# Side-chain swaps in a minibinder against a bacterial cupin

This site on a bacterial cupin posed a problem of mixed chemistry. A leucine and a proline offered nonpolar surface, but they lay among acids, bases and histidines, so a binder had to cover them while accommodating groups that are costly to strip of water.

Target sequence: MSVEHFTSDDASTWFQRLDQQIFLADVLAQDSGASISVGFARYGKGEKNPWKMTYDEALVITSGVFTVEGPSGSVTARAGEVIYLRSGAEVVYVADEDTELVYVTYPHWLAATESSAEAHRLHDFHEA

Starting minibinder, 79 residues: MSLQDQVAAIAESFGANVRQKPNEKKGLVHVVVRLDPDDVYDYLLVVVQGNDVRIYEGDELSEEARRVLAELRELARAQ

Predicted structure:
Amino acid sequence: MSVEHFTSDDASTWFQRLDQQIFLADVLAQDSGASISVGFARYGKGEKNPWKMTYDEALVITSGVFTVEGPSGSVTARAGEVIYLRSGAEVVYVADEDTELVYVTYPHWLAATESSAEAHRLHDFHEA
Amino acid sequence: MSLQDQVAAIAESFGANVRQKPNEKKGLVHVVVRLDPDDVYDYLLVVVQGNDVRIYEGDELSEEARRVLAELRELARAQ
Repeated sequence: MSVEHFTSDDASTWFQRLDQQIFLADVLAQDSGASISVGFARYGKGEKNPWKMTYDEALVITSGVFTVEGPSGSVTARAGEVIYLRSGAEVVYVADEDTELVYVTYPHWLAATESSAEAHRLHDFHEA
Repeated sequence: MSLQDQVAAIAESFGANVRQKPNEKKGLVHVVVRLDPDDVYDYLLVVVQGNDVRIYEGDELSEEARRVLAELRELARAQ
């Protein structure tokens, strides 16, 4: 179909980071033929996720308060606001409150990470 | 004693915090080892599946975590 609709209920598999309350699920991924990945994430209050970007990412905050700490300082967003992360940035995702968000990446985050020096970070994520 | 319980016992002998997350569907157990539960860099992830023990390291291991790692590598090799 050329026009598609997704909610977080459309996600078939949620992945969790380690033992943390950090969950993410793609609803549009590299096997779709699209140029971008789209997914949903949920963070428990106080959770942190260190990451190194091998792709560009837009985070659309749908509820809560979310901070990205990066090399040029920290930015904080609430519902209805967007955080943009550029490839090459070494960051920490921080949930100041219980947070739900949509992530959009270009290129596909999984393939980009897997083919990079950061592939080892994928070992932290397992089916919830 | 199961392998995942042996992993936990080793880690706990160093004062580490241990969380086990079984995945019955895949027949494996994720064992997360942290000396400080708030440190996002200093952890070990141990995946136990059958007789297989795989160990993944956080980005910046403390000296104490490295000692745990050494003992867990001995356990993994013994299988």

All structures and outcomes here were computed predictions, not laboratory measurements. Each mutant was made from, and compared with, the best design so far, called the template.

## 1. V32K+R34V

V32K+R34V was predicted to come out far behind the template. On the binder's second strand, Val32 had rested against target Leu18 and Asp19, while Arg34 had formed a salt bridge with that aspartate. The mutant could not be placed reliably. Burying a lysine or losing the bridge could each have been responsible.

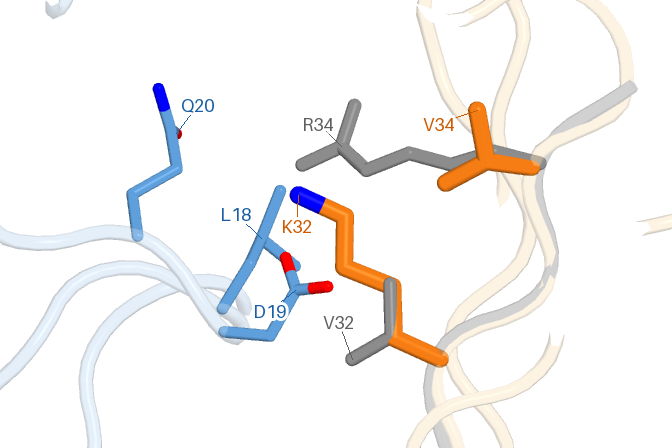
V32K+R34V is overlaid on the template's pose, with old side chains gray, new ones orange, and target Leu18, Asp19 and Gln20 blue. Dashes in these pictures mark polar contacts in a single prediction; the description keeps to bonds found in a majority of the models.

## 2. R34N+Y43F

With R34N+Y43F, binding was expected to be much poorer, and no dependable pose emerged. The swaps removed both the charge that had paired with target Asp19 and the hydroxyl of binder Tyr43, a loop residue that had hydrogen-bonded to target Asp124. Their separate costs could not be read from this mutant.

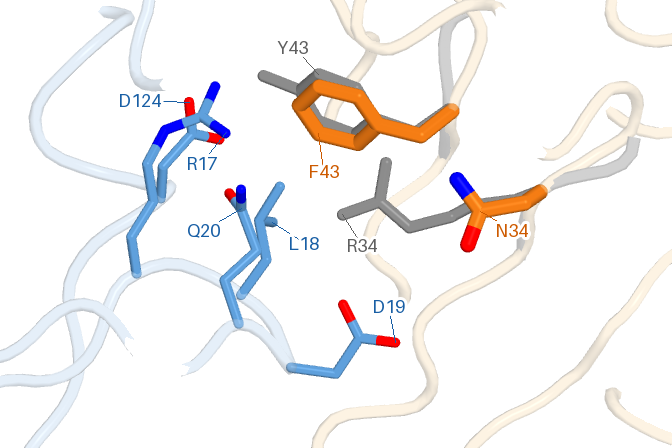
R34N+Y43F is overlaid on the template's pose near target Arg17, Leu18, Asp19 and Asp124.

## 3. H30S

Under H30S, the modelled interface became neither stronger nor weaker. His30, on the binder's second strand, had packed against and hydrogen-bonded to target His126, which serine only grazed. Those contacts seemed dispensable in this background, and the template stayed unchanged.

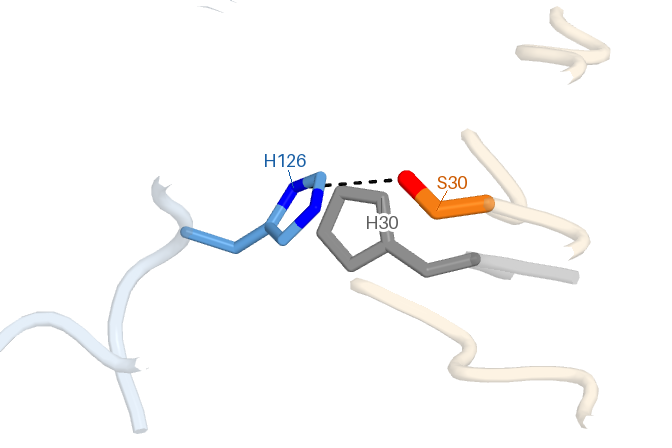
H30S is shown beside target His126.

## 4. V40A+Y43F

The V40A+Y43F mutant was predicted to bind far less tightly than the template, and its placement was uncertain. Binder loop residue Val40 had lain against target Lys48 and Pro50. Alanine would cover less of them, possibly compounding the loss of the binder's Tyr43 hydroxyl.

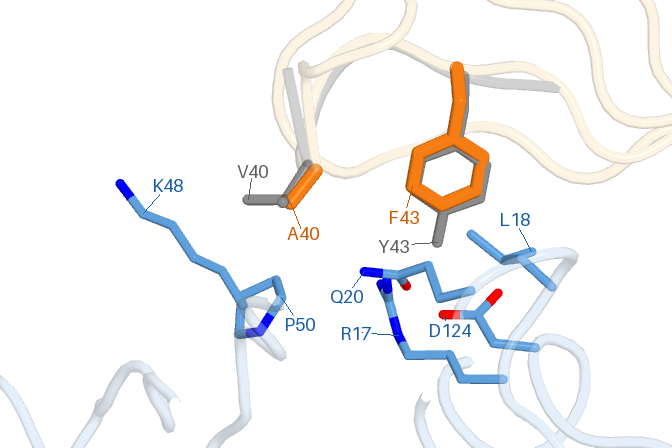
V40A+Y43F is shown with target Leu18, Lys48, Pro50 and Asp124.

## 5. Y43F

Y43F alone was unfavorable for predicted binding. The ring still packed against target Leu18 and Asp124, but the hydrogen bond to Asp124 was gone, suggesting that the hydroxyl mattered. Both double mutants containing this swap had fared worse still, so R34N and V40A probably carried costs of their own.

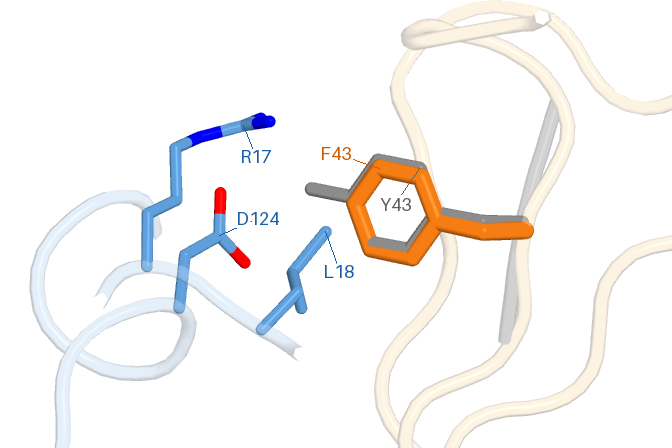
Y43F is shown with target Arg17, Leu18 and Asp124.

## 6. V32R+R34H

Edited by V32R+R34H, the binder was expected to bind much less strongly. No convincing complex formed in the model. A bulky cation replaced the valine facing target Leu18, while a shorter, mostly neutral histidine replaced the salt-bridge partner of target Asp19. Either change could have hurt.

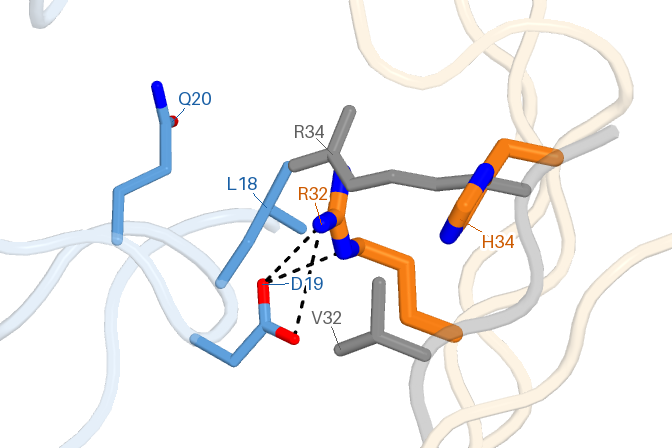
V32R+R34H is shown with target Leu18, Asp19 and Gln20.

## 7. V32E

V32E was predicted to finish far behind the template, with no reliable pose. Glutamate would bring a negative charge against the target's nonpolar Leu18 and acidic Asp19. Since the lysine and arginine double mutants also fared badly, this position probably disfavored charge of either sign, although only glutamate was examined alone.

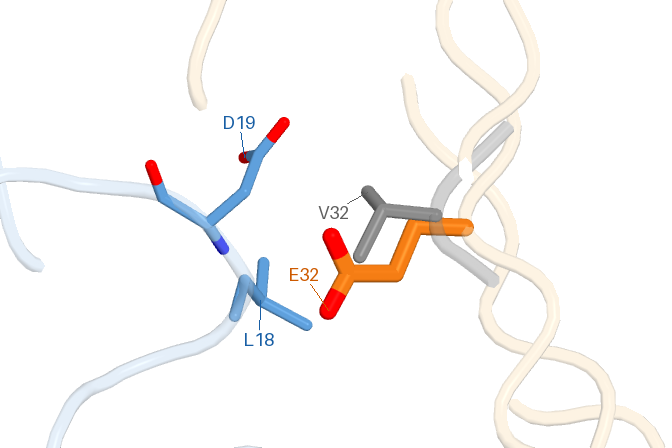
V32E is shown with target Leu18 and Asp19.

## 8. L45S

With L45S, binding was expected to be better, and this mutant became the template. Leu45, on the binder's third strand, had packed against target Leu18, whereas serine only brushed target Leu18, His123 and His126. However, binder His30 now reached Leu18, and binder Lys21 gained a hydrogen bond to the backbone of target Glu127. The benefit may have come from neighbors settling into better positions.

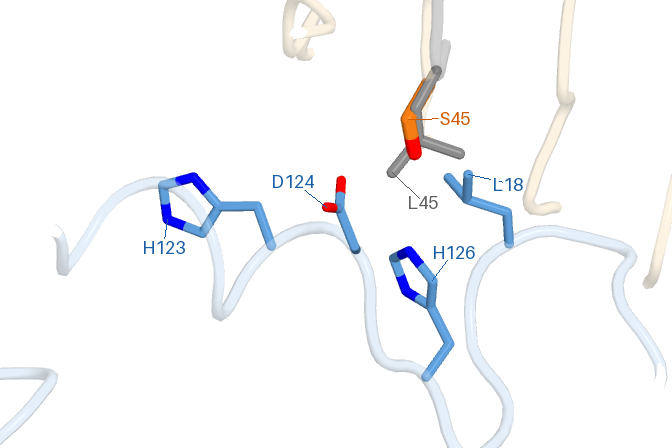
L45S is shown with target Leu18, His123, Asp124 and His126.

## 9. Y41I

Under Y41I, the modelled interface became much weaker. Binder loop residue Tyr41 had leaned on target Pro50, which isoleucine scarcely reached. Aromatic faces pair well with proline rings, and a branched chain was probably a poor substitute. Binder Lys21 also lost contact with target Glu127 and Ala128, and a new hydrogen bond from the binder's Val40 backbone to target Arg17 did not compensate.

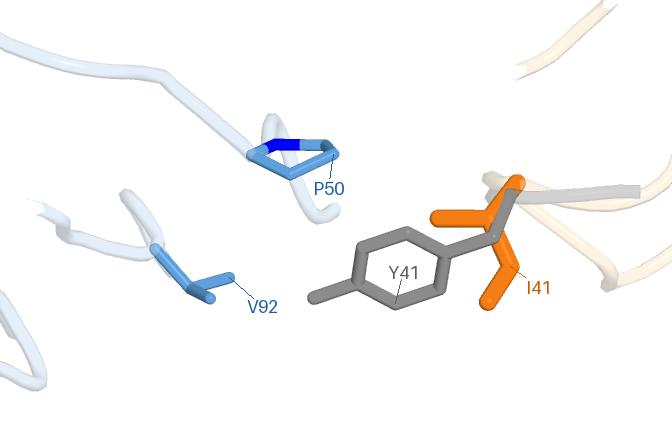
Y41I is shown with target Pro50 and Val92.

## 10. Y43N+Y56L

The Y43N+Y56L mutant was predicted to bind far less tightly than the template and could not be positioned with confidence. Binder Tyr43 had covered target Leu18 and Asp124, and Tyr56, on the binder's fourth strand, had met target His123. Removing both rings probably sacrificed packing, though neither swap could be singled out.

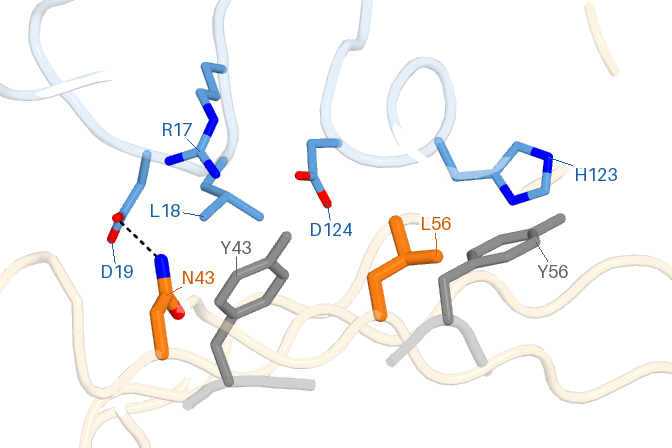
Y43N+Y56L is shown with target Leu18, His123 and Asp124.

## 11. D59S

D59S was strongly unfavorable for predicted binding. Asp59, in a binder loop, had formed a salt bridge with target Arg121. The short, uncharged serine made no lasting contact, which suggested that engaging this arginine was important.

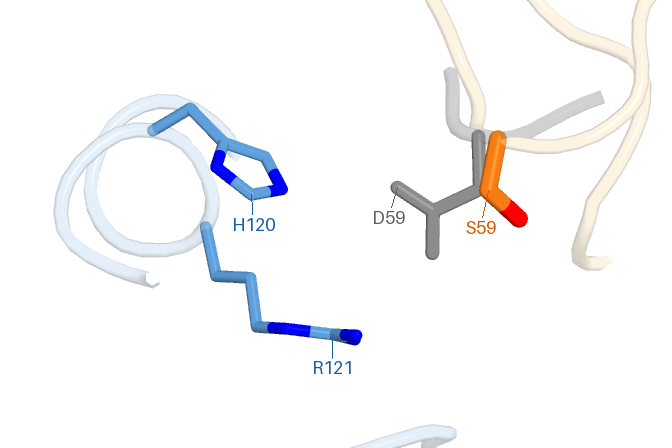
D59S is shown with target His120 and Arg121.

## 12. V40Y

Edited by V40Y, the binder was expected to bind much less strongly. Tyrosine kept valine's contacts with target Lys48 and Pro50 and added Gln20, while binder Tyr43 gained a hydrogen bond to target Arg17. Binder Lys21, however, lost its bond to the target's Glu127 backbone. These contacts did not readily explain so large a drop.

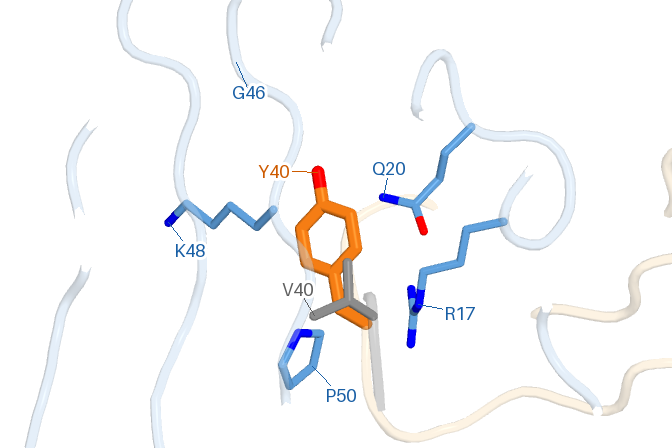
V40Y is shown with target Arg17, Gln20, Lys48 and Pro50.

## 13. K21F

K21F was predicted to come out ahead of the template and was carried forward with L45S. Lys21, on the binder's first strand, had hydrogen-bonded to target Gln16 and the Glu127 backbone and touched Ala128. Phenylalanine instead lay against target Asp19 and His126. Binder Ser45 gained a hydrogen bond to the target's His123 backbone, while binder His30 lost its Leu18 contact and His126 hydrogen bond. The new packing and serine bond apparently outweighed the losses.

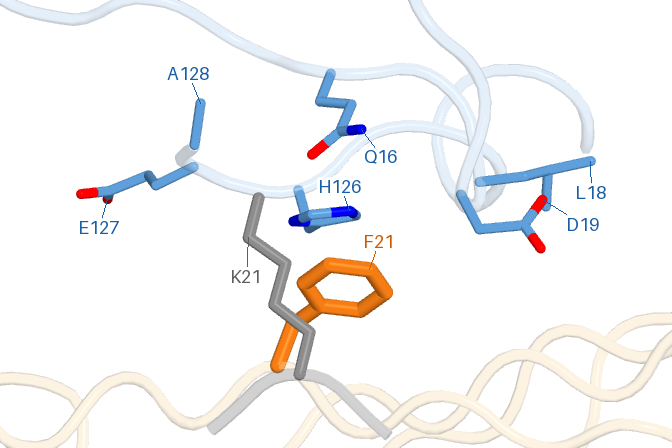
K21F is shown with target Gln16, Asp19, His126 and Glu127.

## 14. N17V+V47I

With N17V+V47I, binding was expected to be better, and both swaps entered the template. Position 17, on the binder's first strand, made no persistent target contact before or after, and third-strand Ile47 just reached target His123, which valine had not. Binder Phe21 and His30 gained packing against target Leu18, and His30 also against target Asp124. The effect may have been indirect, perhaps through better-supported strands, and neither swap could take sole credit.

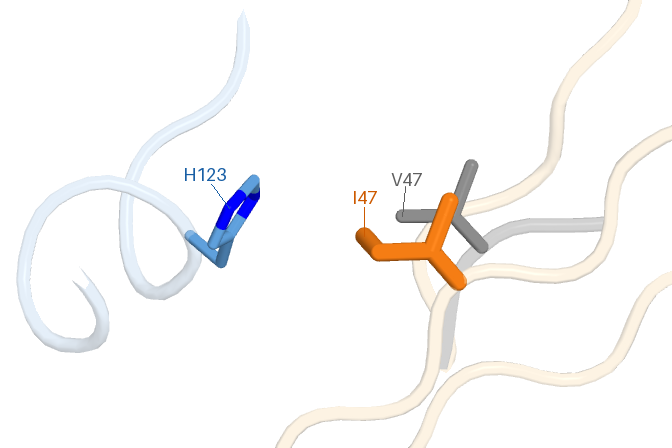
The V47I swap is shown beside target His123.

## 15. H30R

Under H30R, the modelled interface became much weaker. Arginine kept histidine's bond to the target's His123 backbone and its packing against His126, and added a bond to the Phe125 backbone. It gave up packing against target Leu18 and Asp124 and the hydrogen bond to His126. Binder Tyr43, Ser45 and Tyr56 also lost hydrogen bonds to the target. Because serine had been tolerated earlier, disruption by the long cation seemed likelier than a strict need for histidine.

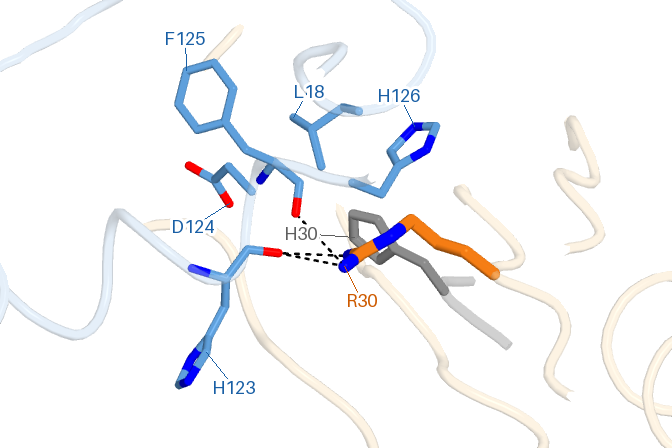
H30R is shown with target Leu18, His123, Asp124, Phe125 and His126.

## 16. D59Y

The D59Y mutant was predicted to bind about as tightly as the template and was not kept. Tyrosine lost the salt bridge but packed against target Arg121 and Pro50 and hydrogen-bonded to the Pro50 backbone. The binder's Glu57 backbone also bonded to Arg121. Unlike serine, tyrosine apparently made up for the missing charge.

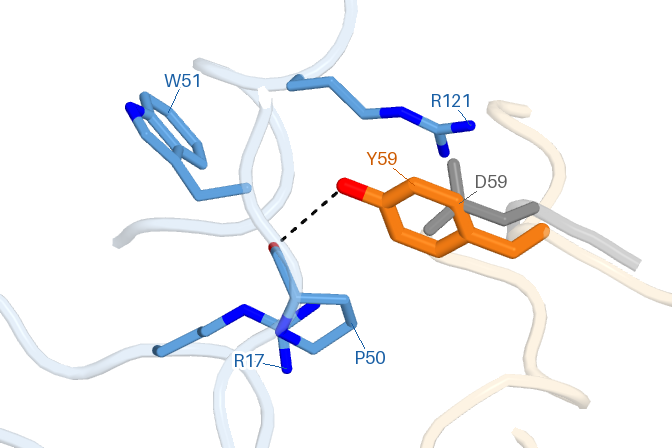
D59Y is shown with target Pro50, Trp51 and Arg121.

## 17. S45M

S45M was roughly neutral for predicted binding, so serine stayed. Methionine traded the bond to the target's His123 backbone for packing against Leu18 and Asp124. Binder Phe21 and His30 both left Leu18, and His30 lost its own bond to the His123 backbone. Gains and losses seemed to cancel, so small size was not essential here.

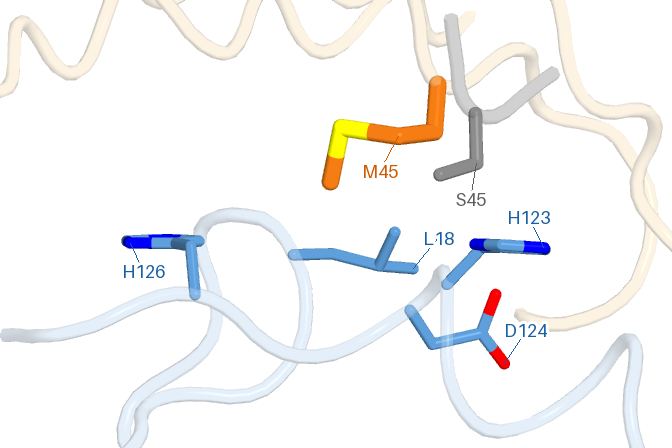
S45M is shown with target Leu18, His123, Asp124 and His126.

## 18. F21Y+D59A

Edited by F21Y+D59A, the binder was expected to bind much less strongly. Binder Tyr21 retained target His126 but lost Leu18 and Asp19, and Ala59 abandoned target Arg121. Binder Arg19, Lys26 and His30 also lost contacts with target Asp19, Glu127 and Leu18, respectively. By analogy with D59S, alanine might have sufficed to cause the drop, leaving the added hydroxyl's effect unresolved.

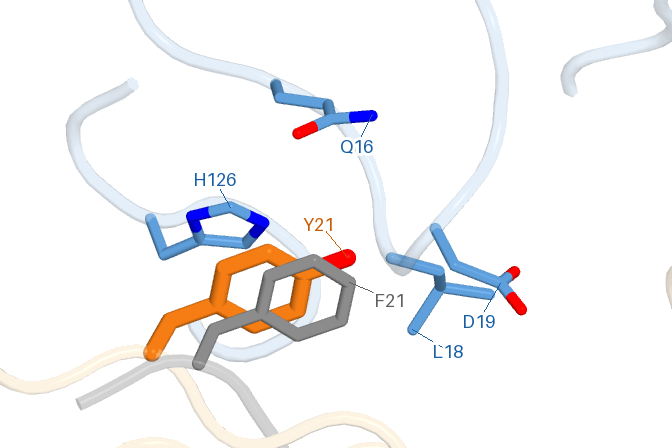
The F21Y swap is shown with target Gln16, Leu18, Asp19 and His126.

## The resulting design and the site's preferences

The best design was mutant 14, carrying N17V+K21F+L45S+V47I. It ranked far above the start in predicted binding, with a confidently modelled interface.

Final sequence: MSLQDQVAAIAESFGAVVRQFPNEKKGLVHVVVRLDPDDVYDYLSVIVQGNDVRIYEGDELSEEARRVLAELRELARAQ

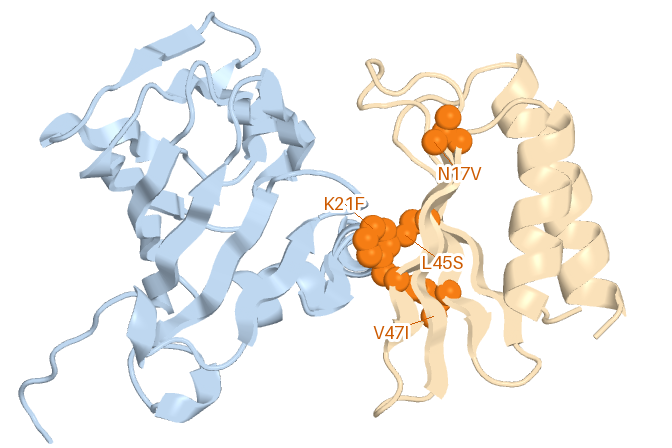
The whole final complex is shown with the target pale blue, the binder pale orange, and side chains differing from the start as orange spheres.

The predictions favored surrounding target Leu18 with binder Val32, Phe21, His30 and Tyr43, whose hydroxyl could serve target Asp124 and Arg17. At target Pro50, they favored a compact Val40 and an aromatic Tyr41 on the binder. Target Arg121 appeared to need a partner at binder position 59, either aspartate for a salt bridge or tyrosine for packing. At binder position 45, serine outperformed leucine, and methionine later matched serine. Binder Arg34 and Tyr56 remained against target Asp19 and His123, although neither was changed alone, and binder Val17 and Ile47 were supported only as a pair.

On the binder, the predictions argued against charge at 32, arginine at 30, tyrosine at 40, isoleucine at 41, removal of the hydroxyl at 43, and a short, uncharged side chain at 59.